Researcher: The target is a Barstar family protein: MWAPYDSQGRAAWLDLTTRAWRVPTPRPDRSGGEYHLDGRFVTDVPGLHCAIAEALLGPGRYFGREWNAFKDCLCGGFGVAPPFTLTWHDSEVAHRALADVVEDPEGQLSYFEEIVQLLERRGVTVVLR

The starting binder is a nanobody: QVQLQESGGGSVQAGGSLTLSCAASGYTYRLLYMGWFRQAPGKENEGVAAIRTLSGTTTYADSVKGRFTISRDNAKDTVYLRMNSLKPEDTAIYYCASTQVSIWNEETVDYWGQGTQVTVSS

Here is the predicted structure of the unmutated complex.
Amino acid sequence: MWAPYDSQGRAAWLDLTTRAWRVPTPRPDRSGGEYHLDGRFVTDVPGLHCAIAEALLGPGRYFGREWNAFKDCLCGGFGVAPPFTLTWHDSEVAHRALADVVEDPEGQLSYFEEIVQLLERRGVTVVLR
Amino acid sequence: QVQLQESGGGSVQAGGSLTLSCAASGYTYRLLYMGWFRQAPGKENEGVAAIRTLSGTTTYADSVKGRFTISRDNAKDTVYLRMNSLKPEDTAIYYCASTQVSIWNEETVDYWGQGTQVTVSS
């Protein structure tokens, strides 16, 4: 369980999932499903990626450890591919915690907002709660 | 708890212009679409224009393309509908609408404004 760790511990969790699960599977991806993200602990970038992987695939699974890997996973090969629906519960936590974290320093969006926009662009229906 | 307040409606002669504003307050960070619907007397509710809050991507009904422009302020809590070359058939009650889901249609609207009347006379 990644949630009680600090950012370094959460990053280590992601590294372990990367080593175990980075290789794309030969099985077809699931699509069209509904997934629920528990947003209560999404307080940093590693936590965000832990929460996404857990929502889509379950505990201990891999769906990218950072921006570029997450983008690649959304193309398929890791168990789930768009289209799907992601309901992000307690989304205020990430909205506030990541408000000053940016992926594109010349852009206008926070990291949380960039993730939501990427999901939308890739055909994910996002519900913010 | 999001509240939407429209302003800027009124009467204008055909060919004229009006700009509608919609100010959102409350938990606005959850909003993924903002935009307008309109309802003319005896007609069904019709989507007019929408903007995706994060990307700024806009969509328009065919009947208003090239005449209406939707935009947002820098604070991203107010949207505007600039209506140019107005026609009598644009006469309607215009409703600001917003969604917490990344789908724009009447069924997915989570919050509605009270409506503002636009009347275009010949």

How does it sit?

Modeller: Every structure and binding outcome here is computed, not measured. Numbering runs sequentially along each chain, without an antibody scheme.

The binder's CDR3 lies along a target strand. Its Q100 and S102 form backbone hydrogen bonds with target L128 and V126, while its V101 and I103 rest on V127 and T125. In CDR1, Y29 meets the target's helical E92 and H95, R30 touches L128 and R129, and L32 covers V126 and L128. In CDR2, L54 lies against target helix residues E113, V116 and Q117, and the backbone of binder S55 hydrogen-bonds to Q117.

Researcher: Call the best design so far the parent sequence. In the first round, do L54F and I103P affect how it binds?

Modeller: They seem to: predicted binding weakens sharply. No reliable pose emerges, so the cause is uncertain. Phenylalanine may crowd the target helix where leucine fits, or proline may distort CDR3 beside target T125. Neither edit is kept.

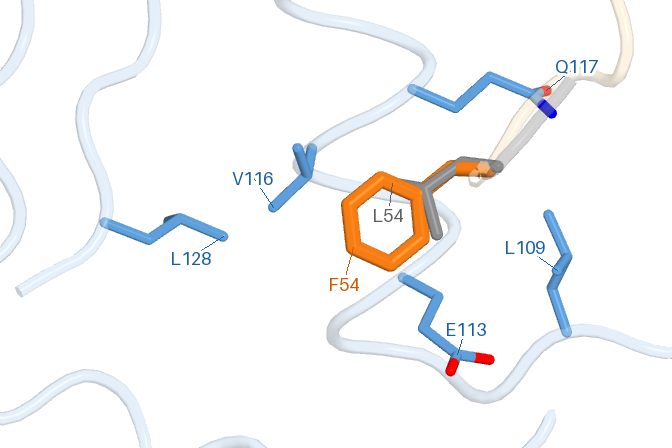
L54F is shown near target E113, V116 and Q117, with the old side chain gray, the new one orange and target residues blue. These views use one predicted model apiece and draw its polar contacts as dashes; the text goes by what most predictions agree on, which may be fewer bonds.

Researcher: Should I expect L54I, V101I and S102G to leave binding intact, or change it?

Modeller: Change it, much for the worse, in the prediction. The binder has no convincing placement. Glycine removes the hydroxyl that bonds to target V126's backbone and may loosen the loop, but the isoleucines could also disturb the fit against the helix and V127.

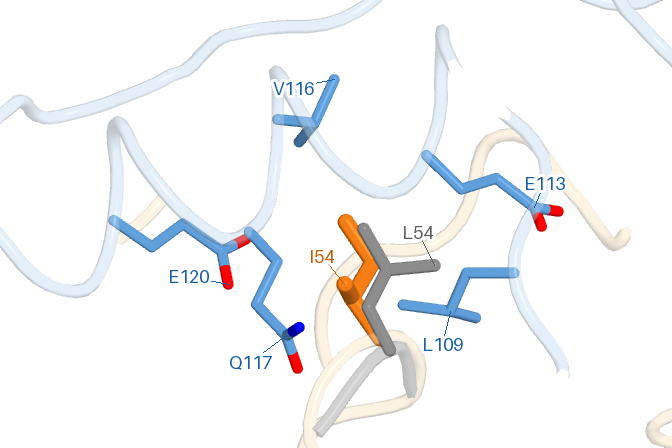
L54I is overlaid on the parent's pose beside target E113, V116 and Q117.

Researcher: Tell me what L32I and L54V do to affinity.

Modeller: They lower predicted affinity greatly, leaving no dependable pose. Both replacements stay hydrophobic but branch closer to the backbone. They may fail to reproduce leucine's fit against target V126 and L128 on the strand, or V116 on the helix.

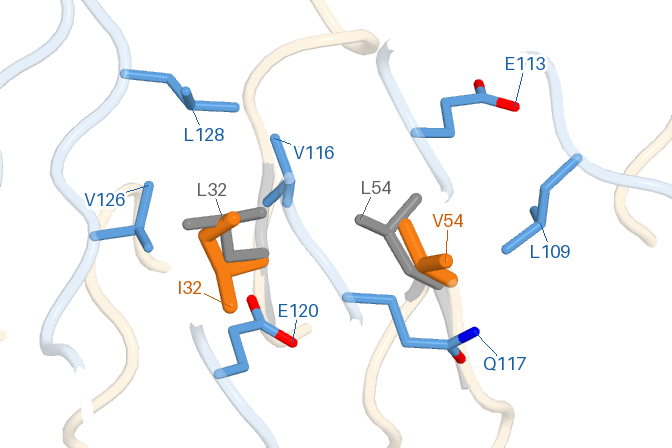
L32I and L54V are overlaid on the parent's pose near target V116, V126 and L128.

Researcher: Say we put in Y29F and V101E. Gain, loss, or no real change?

Modeller: A large predicted loss, with the binder's position unresolved. Phenylalanine lacks tyrosine's hydroxyl for bonding to target E92, and glutamate brings a charge to the nonpolar V127. Either could contribute.

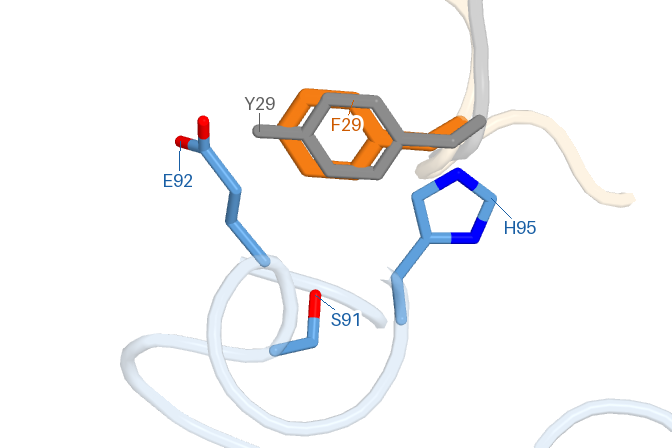
Y29F is overlaid on the parent's pose beside target S91, E92 and H95.

Researcher: After S102L alone, does the binder bind more or less avidly?

Modeller: Far less avidly, by prediction, and without a settled pose. Serine sits against target E120 and bonds to V126's backbone through both its own backbone and its hydroxyl. Leucine adds bulk and cannot make the side-chain bond, so I infer that this spot prefers a compact polar residue.

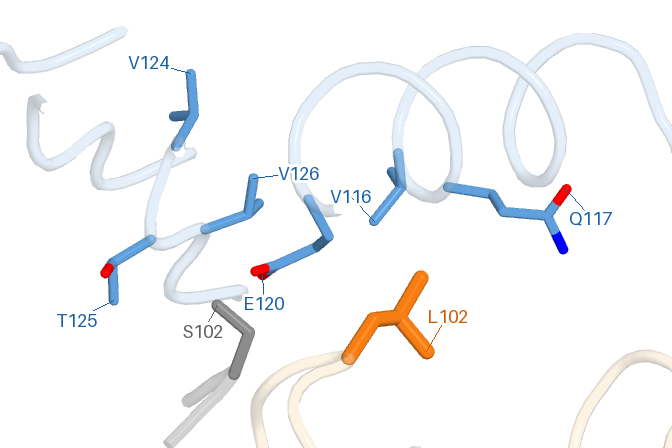
S102L is shown among target E120, V124, T125 and V126.

Researcher: Do Y29W, R30L and R52E together affect binding?

Modeller: They appear to: modelled binding weakens greatly, and no trustworthy complex forms. The CDR1 edits alter contacts with target E92, H95, L128 and R129. Binder R52 only grazes target E120, but a glutamate there could be repelled. This round cannot separate those effects.

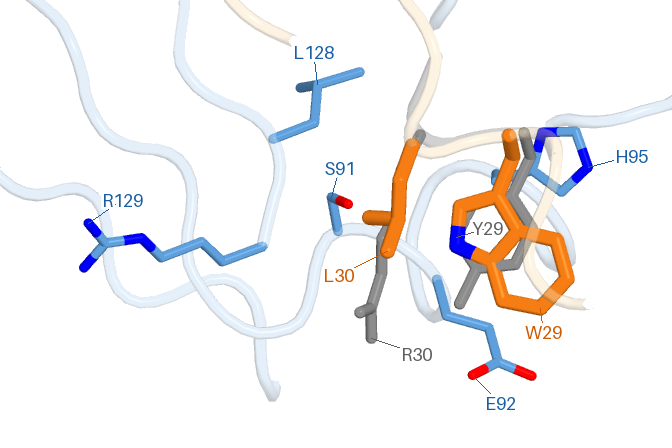
Y29W and R30L are overlaid on the parent's pose near target E92, H95, L128 and R129.

Researcher: Would L54I with S55D leave binding intact, or change it?

Modeller: Change it, with a steep predicted decline and no clear placement. Isoleucine reshapes the helix contact. Binder S55 bonds to target Q117 through its backbone, which aspartate could also do, but the added charge may be unwelcome near E113 and E120. The starting design remains the parent sequence.

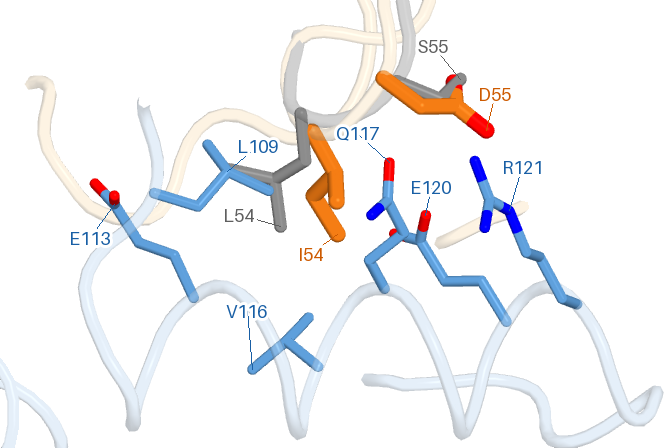
L54I and S55D are overlaid on the parent's pose beside target E113, Q117 and E120.

Researcher: What does Y29W alone do to affinity?

Modeller: It raises predicted affinity and joins the parent sequence. Tryptophan gives up the hydrogen bond to target E92 but still lies against E92 and H95, where its broader ring plausibly covers more surface. That suggests the earlier triple edit suffers from R30L, R52E or the combination.

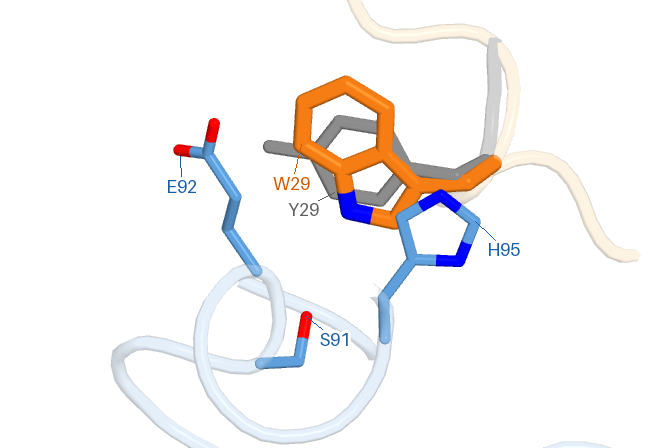
Y29W is shown beside target S91, E92 and H95.

Researcher: Say we add R30L and L32E. Gain, loss, or no real change?

Modeller: A heavy predicted loss, with no credible pose. Glutamate replaces a leucine resting on hydrophobic target V126 and L128, where burying a charge is probably costly. R30L also changes the contact with L128 and R129, and may share the blame.

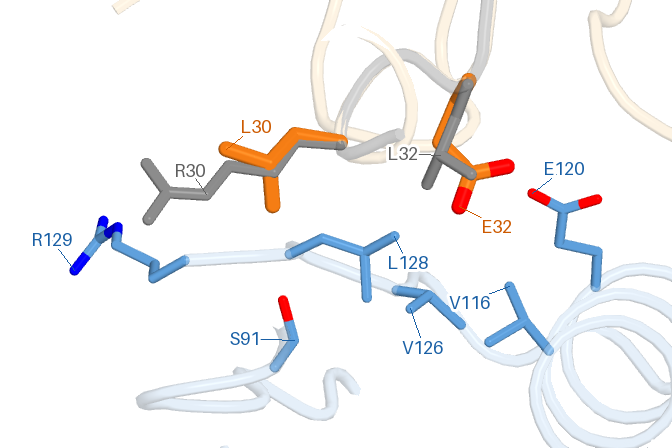
R30L and L32E are overlaid on the parent's pose near target V126, L128 and R129.

Researcher: After W29N and V101F, is binding tighter or looser?

Modeller: Much looser, as modelled. Asparagine keeps tryptophan's contact with target H95 but loses E92, consistent with a need for a broad ring. Phenylalanine still touches target V127, as valine does, though its bulk could carry a cost of its own.

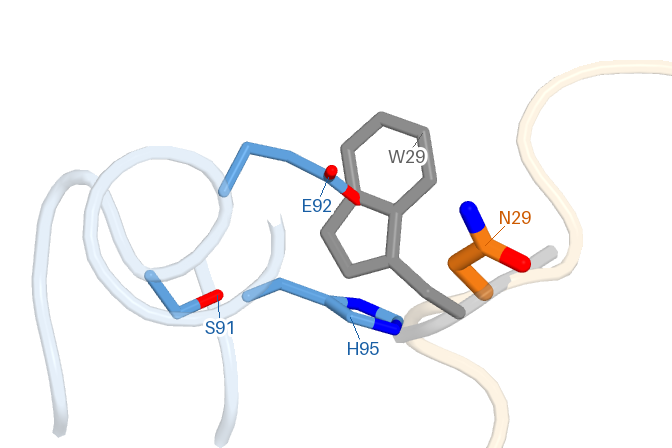
W29N is shown beside target S91, E92 and H95.

Researcher: Tell me whether Y27K and S102N affect binding.

Modeller: They seem to: predicted binding improves, and both enter the parent sequence. Binder Y27 has no steady target contact, whereas lysine forms a salt bridge with E92. Asparagine preserves serine's bonds to target V126 and its contact with E120, adds a bond to V124's backbone, and nestles against T125 and V126. That fits a polar preference at 102, although either edit could supply the gain.

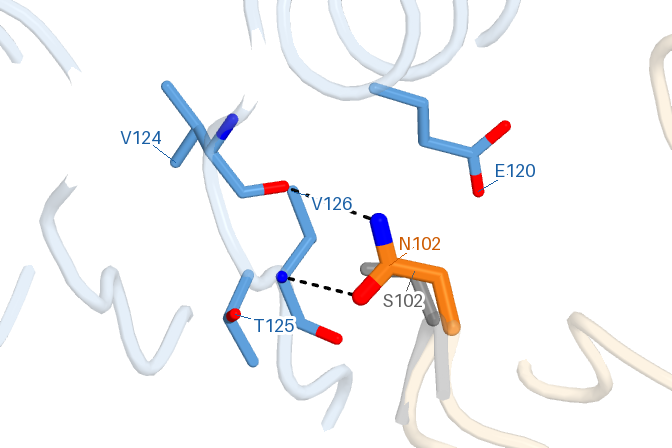
S102N is shown among target E120, V124, T125 and V126.

Researcher: Should I expect R30A, N102S and D110E to leave binding intact, or change it?

Modeller: Change it, for the better, the prediction says, and all three are carried forward. Binder E110 forms a salt bridge with target R129, where the shorter aspartate has no steady contact. Alanine keeps target L128 but leaves R129, perhaps relieving repulsion between arginines. The restored serine gives up V124 and T125 while staying bonded to V126.

Elsewhere, binder W29 gains contact with target F112, binder L32 reaches V116, and binder R52 forms a salt bridge with E120. No single edit can take the credit.

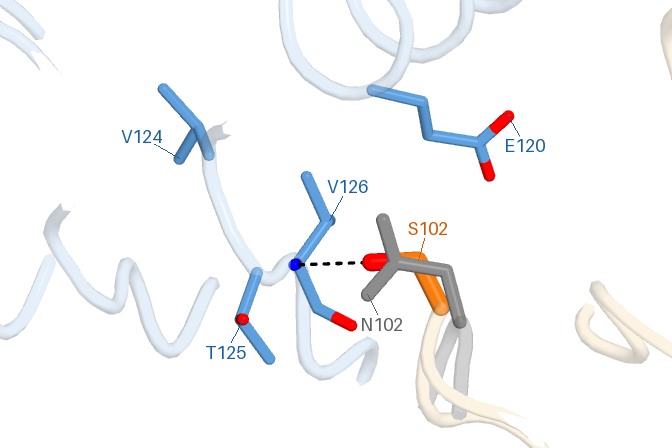
N102S is shown among target E120, V124, T125 and V126.

Researcher: What do L54N, S55T and V101I do to affinity?

Modeller: They lower computed affinity greatly. Asparagine touches target L109 in place of leucine's E113, V116 and Q117, and binder L32 loses target V126. Threonine makes fuller contact with Q117 than serine, and isoleucine retains V127. Binder Y33 gains a hydrogen bond to target E120, and binder R52 presses against that glutamate, but these additions apparently cannot offset the lost hydrophobic packing.

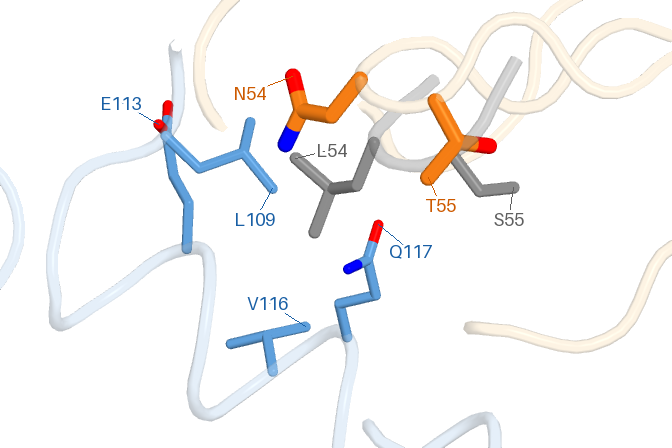
L54N and S55T are shown near target L109, E113, V116 and Q117.

Researcher: Say we make only L32I. Gain, loss, or no real change?

Modeller: A large predicted loss. Isoleucine keeps target V126 and L128 but no longer reaches V116, and binder L54 loses target Q117. Leucine's shape seems to let it span strand and helix in a way its isomer cannot.

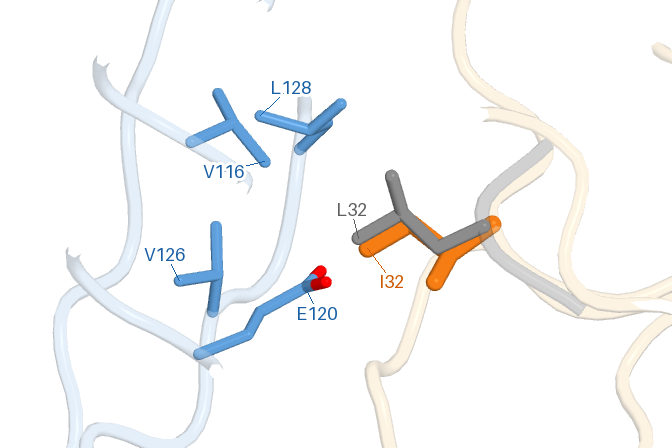
L32I is shown among target V116, E120, V126 and L128.

Researcher: After W29H and S102M, does the binder bind more or less avidly?

Modeller: Far less avidly, the prediction suggests, with no reliable placement. Histidine offers a smaller ring to target S91, E92, H95 and F112, all touched by tryptophan. Methionine cannot replace serine's side-chain bond to V126. Either may matter, and the parent sequence stays.

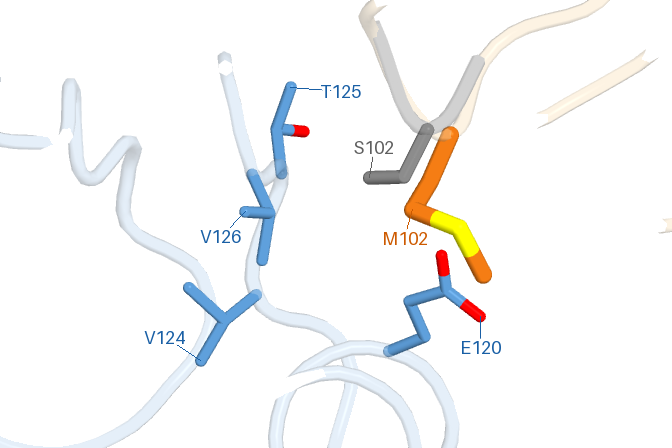
S102M is overlaid on the parent's pose near target E120, V124, T125 and V126.

Researcher: Which design comes out best overall?

Modeller: The one carrying Y27K, Y29W, R30A and D110E, with serine restored at 102: QVQLQESGGGSVQAGGSLTLSCAASGKTWALLYMGWFRQAPGKENEGVAAIRTLSGTTTYADSVKGRFTISRDNAKDTVYLRMNSLKPEDTAIYYCASTQVSIWNEETVEYWGQGTQVTVSS

It is predicted to bind far better than the start, and its interface is modelled with confidence.

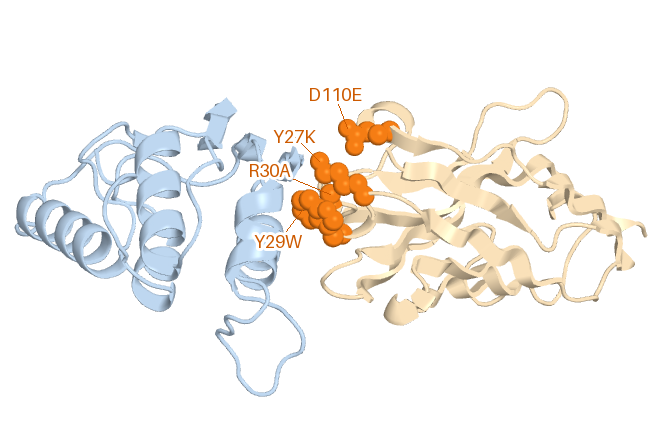
The final complex shows the target in pale blue and the binder in pale orange, with side chains that differ from the start as orange spheres.

Researcher: What does this target want from a binder?

Modeller: The predictions favor a CDR3 that pairs with the target strand through Q100 and S102, with V101 and I103 covering target V127 and T125. Position 102 suits a compact hydrogen-bonding side chain, serine or asparagine. They also favor tryptophan at binder 29, against target E92, H95 and F112, and leucine at 32, spanning V116, V126 and L128. Leucine at 54 looks worth keeping on the helix, though it is only ever replaced alongside other edits.

Around that core, the best model pairs opposite charges, binder R52 with target E120 and binder E110 with target R129, and has a small alanine at 30. Binder K27's salt bridge is absent from the final interface, so its value is less certain.

The predictions argue against bulky nonpolar residues at 102 and, more tentatively, against smaller side chains at 29 or acidic ones facing hydrophobic or acidic target surfaces. Even a conservative swap needs caution: at 32, isoleucine alone is enough for a large predicted loss.